# Tuning a nanobody against a Microbacterium DUF222 protein

The target is a DUF222 domain-containing protein from an unclassified Microbacterium, and this sequence may be just one domain of it. The binding site is a mostly helical surface with acidic and hydrophobic side chains close together.

Target sequence: MSTRPAAPRRRDTRSRGAVLRELERIRARIAALQAEELGLLARADAIAAEQTARVPSSAGREREMPLREMAAEVGTVLRRSDRVIQDRLHDATVLVTGFPATVAALRSGAIDTSHVR

Starting nanobody (VHH): QVQLVETGGGLVQAGGSLRLSCAASGRTIRTIAMAWFRQAPGTEREFVALILRSGNTIYADSVKGRFVISRDNDKNMAYLQMNSLKSEDTAIYYCGAIVNYYNLLGGSADSANYWGQGTQVTVSS

All structures and binding effects here are predictions from modelled interfaces, and none is a measurement. Numbering runs sequentially along each chain, with no antibody scheme. Each variant is built on and compared with the baseline, meaning the best design so far.

## CDR2 and the hydrophobic patch

The binder bearing Leu52Phe is predicted to engage the target far less tightly than the baseline, here the starting design. The binder's Leu52, in CDR2, rests against the target's Asp91, Val94 and Leu95. With phenylalanine there, no reliable binding arrangement emerges. Both side chains are hydrophobic, so the trouble is probably shape: a rigid ring may not fit where leucine does.

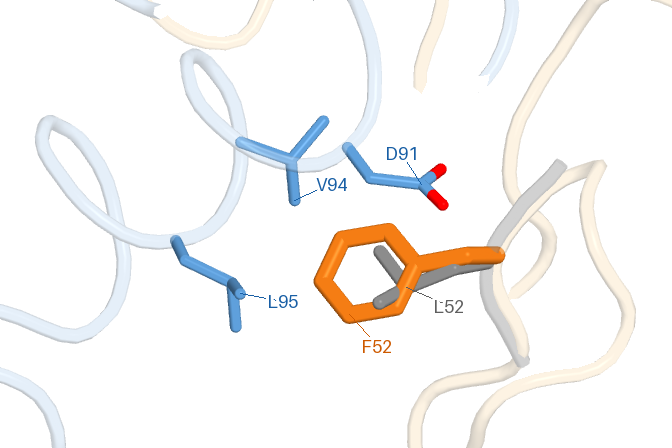
Leu52Phe is overlaid on the earlier pose by the target's Asp91, Val94 and Leu95, with the old side chain gray, the new one orange and target residues blue. Here and below, any dashes link polar atoms that lie close in one sampled model; the description keeps to bonds found in a majority of the models.

When Ile58Leu is applied, contact with the target should strengthen. This CDR2 side chain trades the target's Val116 for its Phe99 and Thr102, and the binder's Leu50 picks up the target's Val94. Leucine is the same size as isoleucine but branches farther from the backbone, which may help it reach the aromatic ring. This variant becomes the baseline.

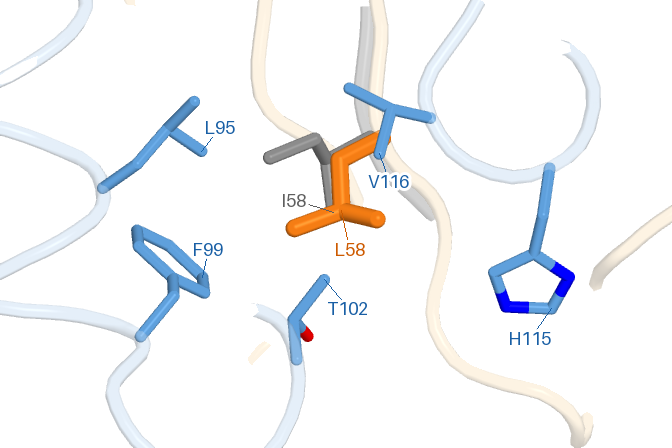
Ile58Leu is shown with the target's Phe99, Thr102 and Val116.

## The CDR3 edge and the CDR2 core

The model says Tyr102Lys + Ala112Ile leaves the interface about as strong as before. In CDR3, the binder's Tyr102 lies against the target's Ala49, which lysine only grazes, and position 112 makes no lasting contact either way. The binder's Ser108 gains the target's Phe99, while its Thr57 loses a hydrogen bond to the backbone of the target's Arg117. These small shifts may cancel out, and neither change is kept.

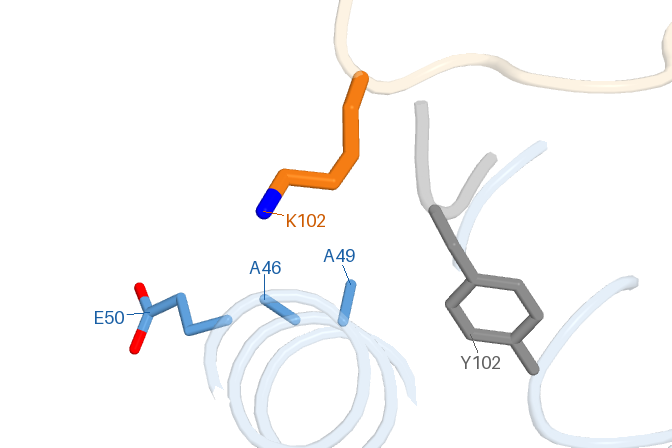
Tyr102Lys is shown near the target's Ala46, Ala49 and Glu50, with the old binder laid onto the new pose.

Compared with the baseline, the binder carrying Leu52Tyr + Leu58Ile shows a large loss of predicted affinity. The binder's two leucines cover the target's Asp91, Val94, Leu95, Phe99 and Thr102, and without them the model finds no convincing pose. Since the starting design docks with Ile58, the likelier culprit is the second aromatic ring tried at position 52.

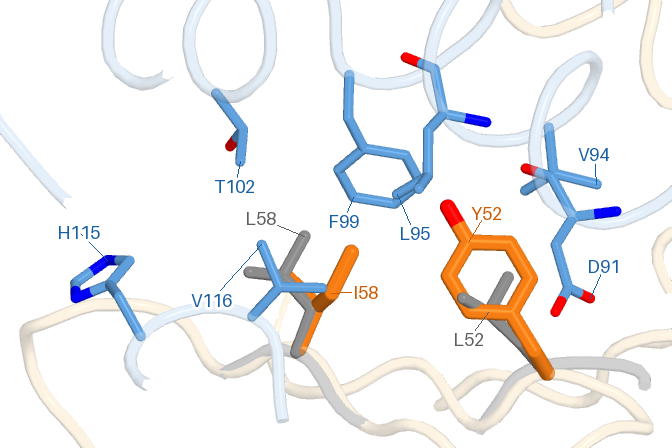
Leu52Tyr + Leu58Ile is overlaid on the earlier pose by the target's Asp91, Val94, Leu95 and Phe99.

As a result of Leu52Tyr + Asn56Phe, predicted affinity drops sharply. The binder's Asn56, also in CDR2, only brushes the target's Arg117, so it has little contact to lose. Again there is no dependable pose. Tyrosine at 52 is common to both pairs, though a separate cost from Phe56 can't be excluded.

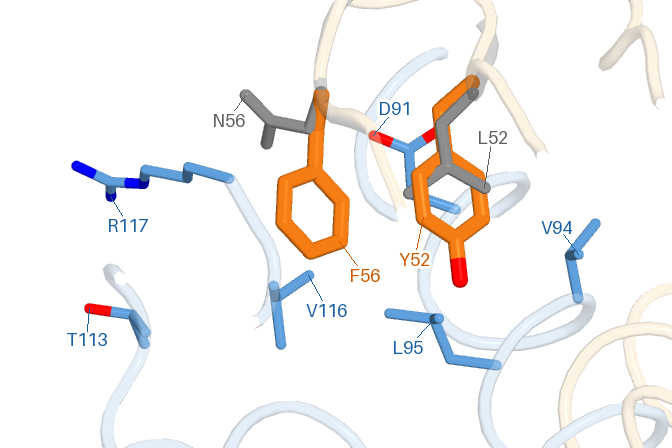
Leu52Tyr + Asn56Phe is overlaid on the earlier pose by the target's Val94, Leu95 and Arg117.

The binder bearing Leu52Arg + Arg53Lys is expected to hold the target much more weakly than the baseline does. The binder's Arg53 forms a salt bridge with the target's Asp87, lies along its Gln86 and His90, and makes a backbone hydrogen bond to its Asp91. Lysine keeps the charge but offers fewer hydrogen-bonding options, while arginine at 52 puts a charge beside hydrophobic side chains. The variant has no trustworthy pose, and this pair alone can't divide the blame.

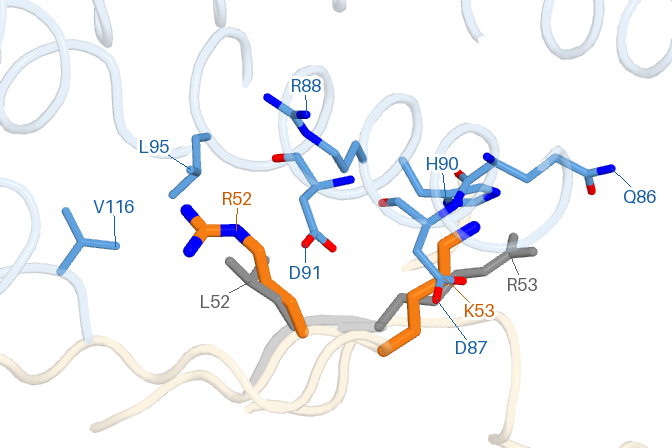
Leu52Arg + Arg53Lys is overlaid on the earlier pose by the target's Asp87, His90, Asp91 and Leu95.

## CDR3, position 58 and the target's Asp45 side

When Tyr102Lys is applied alone, predicted binding stays about the same. The tyrosine's contact with the target's Ala49 goes, and lysine finds no lasting partner. That contact seems to be worth little in this baseline, which stays in place.

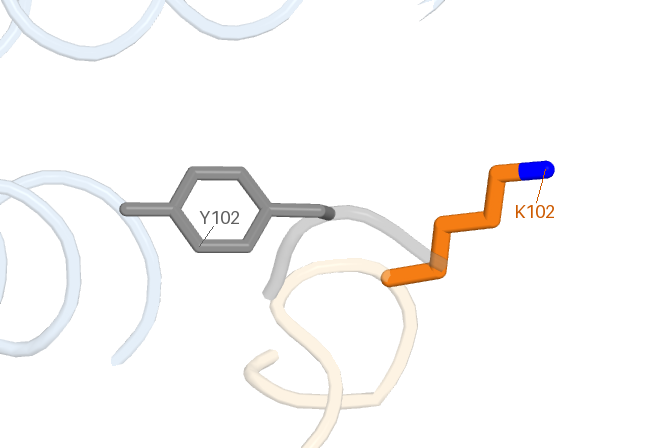
Tyr102Lys is shown with the old binder laid onto the new pose and no target residue close enough to draw.

The model says Leu58Val + Tyr101Arg strengthens the interface. In CDR3, the binder's Tyr101 lies on the target's His90, Thr93 and Val94. Arginine keeps the first two, and adds a salt bridge to the target's Asp45 and a backbone hydrogen bond to its Thr97. A long, flexible side chain with a positive tip suits this spot, since it can lie along one helix and reach an acid on another.

Nearby, the binder's Tyr102 gains a hydrogen bond to the backbone of the target's Asp45, and its Leu104 settles on the target's Thr97 and Gly98. The shorter Val58 only skims the target's Leu95, Thr102 and His115, and the binder's Leu50 loses the target's Val94. The contacts point toward arginine, though the pair doesn't isolate it. Both changes go into the new baseline.

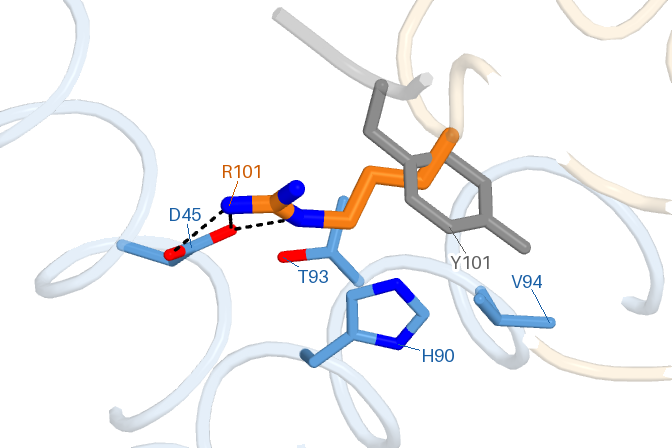
Tyr101Arg is shown with the target's Asp45, His90, Thr93 and Val94, with the old binder laid onto the new pose.

Compared with that baseline, the binder carrying Val58Pro + Tyr59Phe shows essentially no change in computed affinity. Proline retains just a glancing contact with the target's Leu95, and neighboring position 59 makes no steady contact with or without its hydroxyl. This end of CDR2 now appears to bear little load. The baseline keeps Val58 and Tyr59.

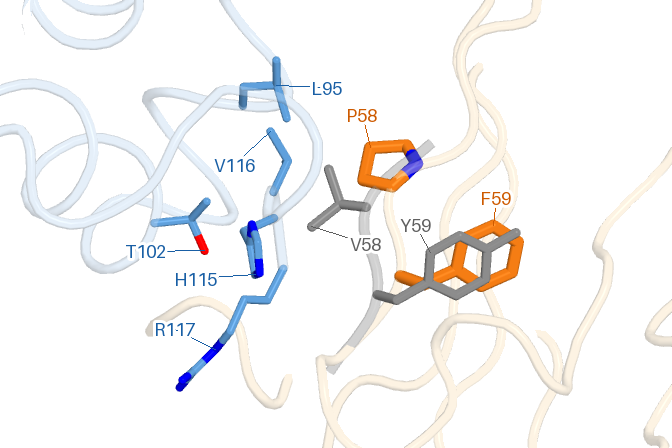
Val58Pro + Tyr59Phe is shown near the target's Leu95, Thr102 and His115.

## CDR3 along the target's His90 to Pro100

As a result of Gly107Glu, predicted affinity is lost. The binder's Gly107 sits lightly by the target's Gly98 and Pro100, whereas glutamate makes no stable contact. The binder's Ser111 also loses its hydrogen bond to the backbone of the target's Gly98 and its contacts with Gly98 and Phe99. A long, charged side chain may unsettle this stretch of the loop.

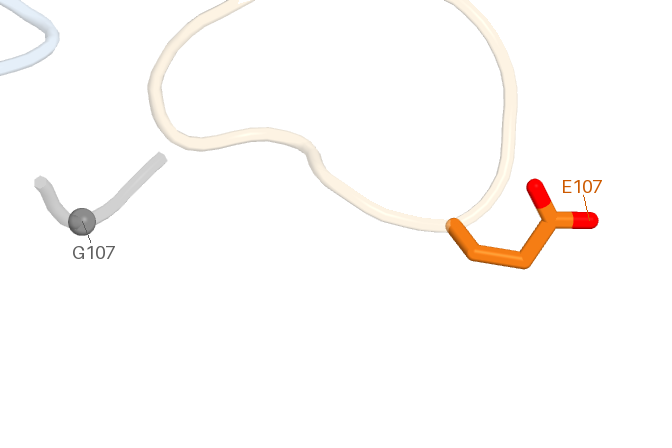
Gly107Glu is shown with the old binder laid onto the new pose and no target residue within drawing range.

The binder bearing Ser108Leu is modelled to engage the target less tightly than the baseline does. Leucine touches the target's Phe99 just as serine does, and looks like a natural partner for that ring. But the binder's Arg101 loses its backbone hydrogen bond to the target's Thr97, and its Ser111 lets go of the target's Gly98. The extra bulk probably props the loop away from the surface.

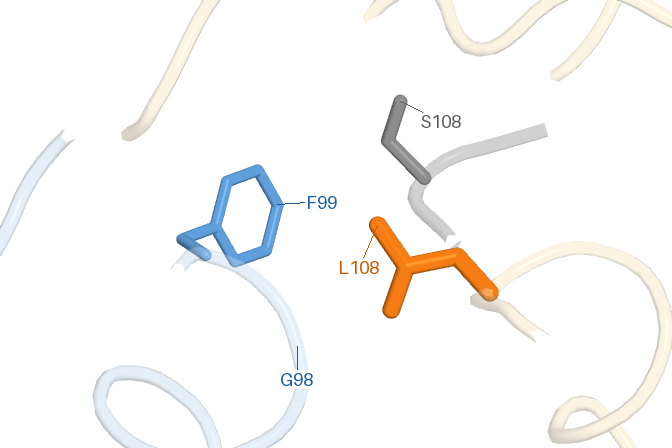
Ser108Leu is shown by the target's Gly98 and Phe99, with the old binder laid onto the new pose.

When Arg101Tyr is applied, predicted binding weakens greatly. Tyrosine lies on the target's Thr93, Val94 and Thr97, but the salt bridge to its Asp45 and the backbone hydrogen bond to its Thr97 are gone. The pose shifts, the binder's Tyr102 loses both hydrogen bonds to the target's Asp45, and its Leu104 leaves the target's Gly98. This reversal isolates position 101: with Val58 present, arginine matters a great deal, apparently by holding its CDR3 neighbors in place too.

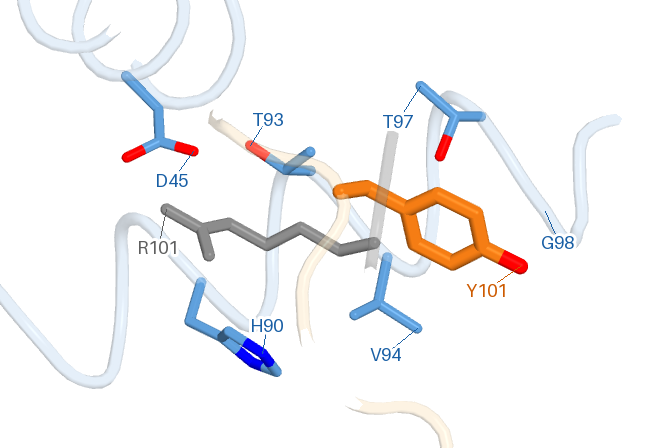
Arg101Tyr is shown with the target's Asp45, His90, Thr93 and Thr97.

## Both loops around the target's Val94

The model says Leu52Phe, now tried on the Arg101 baseline, severely weakens the interface. Leucine still sits against the target's Asp91, Val94 and Leu95, and phenylalanine again yields no credible pose. The added CDR3 contacts evidently can't make up for it.

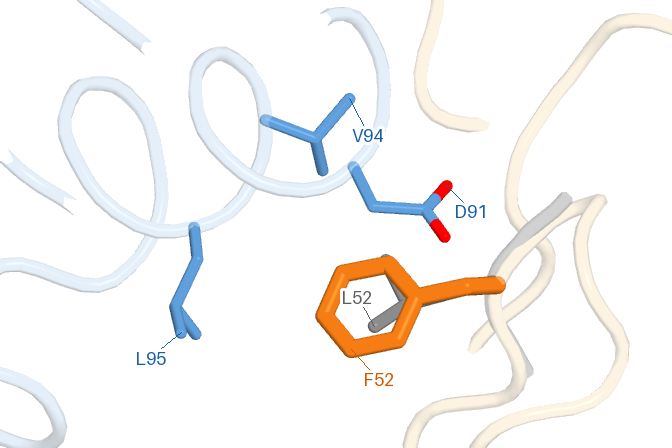
Leu52Phe is shown with the target's Asp91, Val94 and Leu95.

Next to the baseline, the binder carrying Leu104Pro shows about the same predicted affinity. Proline keeps this CDR3 position's contacts with the target's Thr97 and Gly98 and adds its Val94, while the binder's Val58 and Leu105 reach the target's Phe99. Against that, the binder's Ile98 loses the target's Val94, and its Tyr102 loses the target's Ala49 and the hydrogen bond to the Asp45 backbone. The binder's Arg30 also comes near the target's like-charged Arg83. It looks like an even trade, and Leu104 stays.

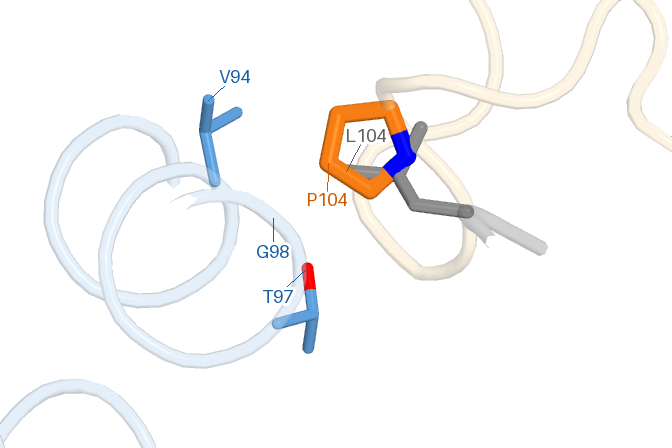
Leu104Pro is shown with the target's Val94, Thr97 and Gly98.

As a result of Leu52Ala + Arg101Tyr, much of the predicted affinity is lost, and the model can't place the binder with confidence. Alanine is likely too short to cover the target's Val94 and Leu95, and tyrosine can't form the salt bridge to its Asp45. Arg101Tyr is very costly by itself, so this pair doesn't establish what alanine alone costs.

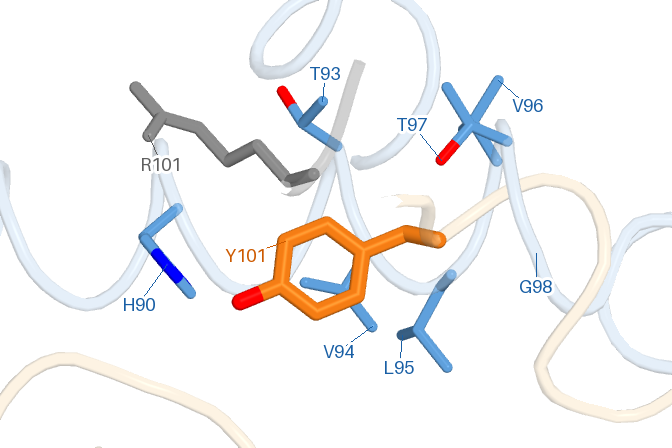
Arg101Tyr, from the Leu52Ala + Arg101Tyr variant, is overlaid on the earlier pose by the target's His90, Thr93, Val94 and Thr97.

The binder bearing Leu52Arg alone is predicted to engage the target far less tightly than the baseline, with no settled pose. The target's Asp91 might look like a partner for arginine, but this position also faces its Val94 and Leu95. Taken with the aromatic variants, this suggests that the spot needs both leucine's compact shape and its nonpolar character.

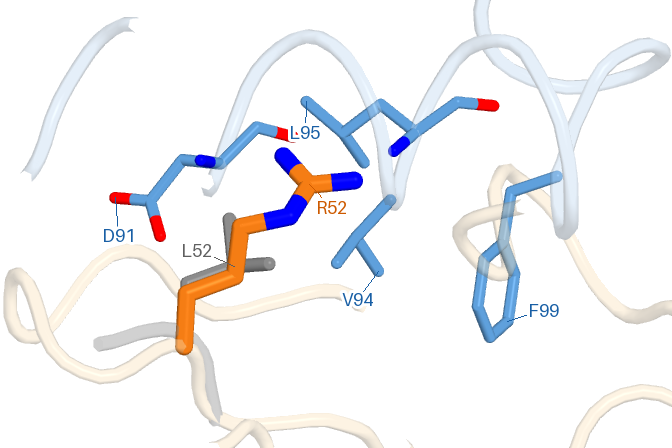
Leu52Arg is overlaid on the earlier pose by the target's Asp91, Val94, Leu95 and Phe99.

## The middle of CDR3

When Leu105Ala + Gly107Thr is applied, binding should persist roughly unchanged. The binder's position 105 has no steady contact before or after, and threonine at 107 still brushes the target's Gly98, though no longer its Pro100. Glycine is therefore not essential here, and a small neutral side chain seems easier to accommodate than glutamate. Neither change is carried forward.

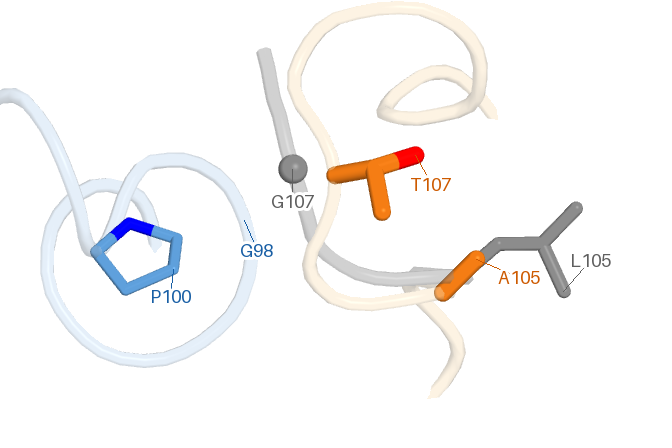
Leu105Ala + Gly107Thr is shown near the target's Gly98 and Pro100.

The model says Tyr102Gly + Gly107Pro greatly weakens the interface. In this baseline, the binder's Tyr102 makes two hydrogen bonds to the target's Asp45 and rests on its Ala49 and Thr93, much more than it did when lysine was tolerated. Neither new residue keeps a steady contact. The binder's Leu104 gains the target's Thr93 but loses its Gly98, and the hydrogen bonds from the binder's Arg101 to the target's Thr97 and from its Ser111 to the target's Gly98 disappear. Losing the ring and stiffening the loop could both contribute.

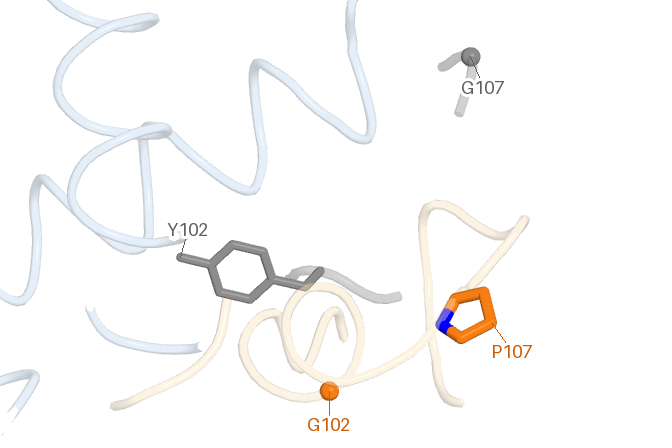
Tyr102Gly + Gly107Pro is shown with the old binder laid onto the new pose and no target residue near enough to draw.

## The whole interface

The best design is the Leu58Val + Tyr101Arg variant, which differs from the start by Ile58Val + Tyr101Arg. Its predicted binding is far better than the starting design's, although the modelled interface is only moderately confident.

Final sequence: QVQLVETGGGLVQAGGSLRLSCAASGRTIRTIAMAWFRQAPGTEREFVALILRSGNTVYADSVKGRFVISRDNDKNMAYLQMNSLKSEDTAIYYCGAIVNRYNLLGGSADSANYWGQGTQVTVSS

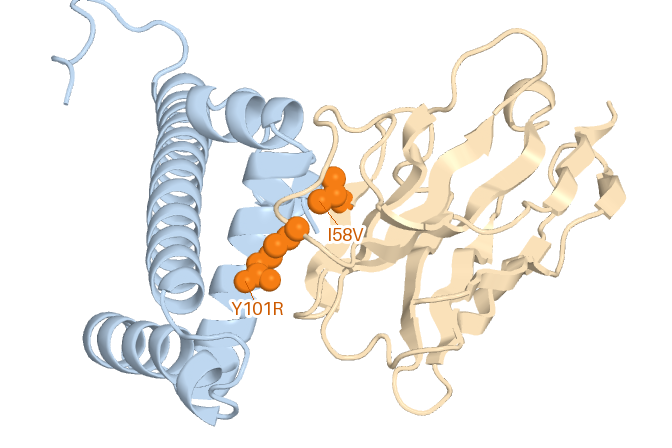
The whole final complex has the target in pale blue, the binder in pale orange and the side chains changed by Ile58Val + Tyr101Arg as orange spheres.

The predictions favor two anchors on the binder. One is Leu52, a medium-sized aliphatic side chain against the target's Asp91, Val94 and Leu95. The other is Arg101, long and positive, lying over the target's His90 and Thr93 and pairing with its Asp45.

Around these, the favored design has Arg53 and Ser54 meeting the target's Asp87 and Asp91, Tyr102 hydrogen-bonding to its Asp45, and Phe47, Leu50 and Ile98 covering its Phe99. None of these is changed in isolation on the final design, so their individual worth is less certain. The binder's positions 58, 59, 104 and 105 look more forgiving.

The predictions argue against aromatic rings or arginine at the binder's position 52, and against a return to tyrosine at 101. They also favor small, uncharged residues at 107 and 108, where glutamate and leucine respectively cost the binder's Ser111 its hydrogen bond to the target's Gly98.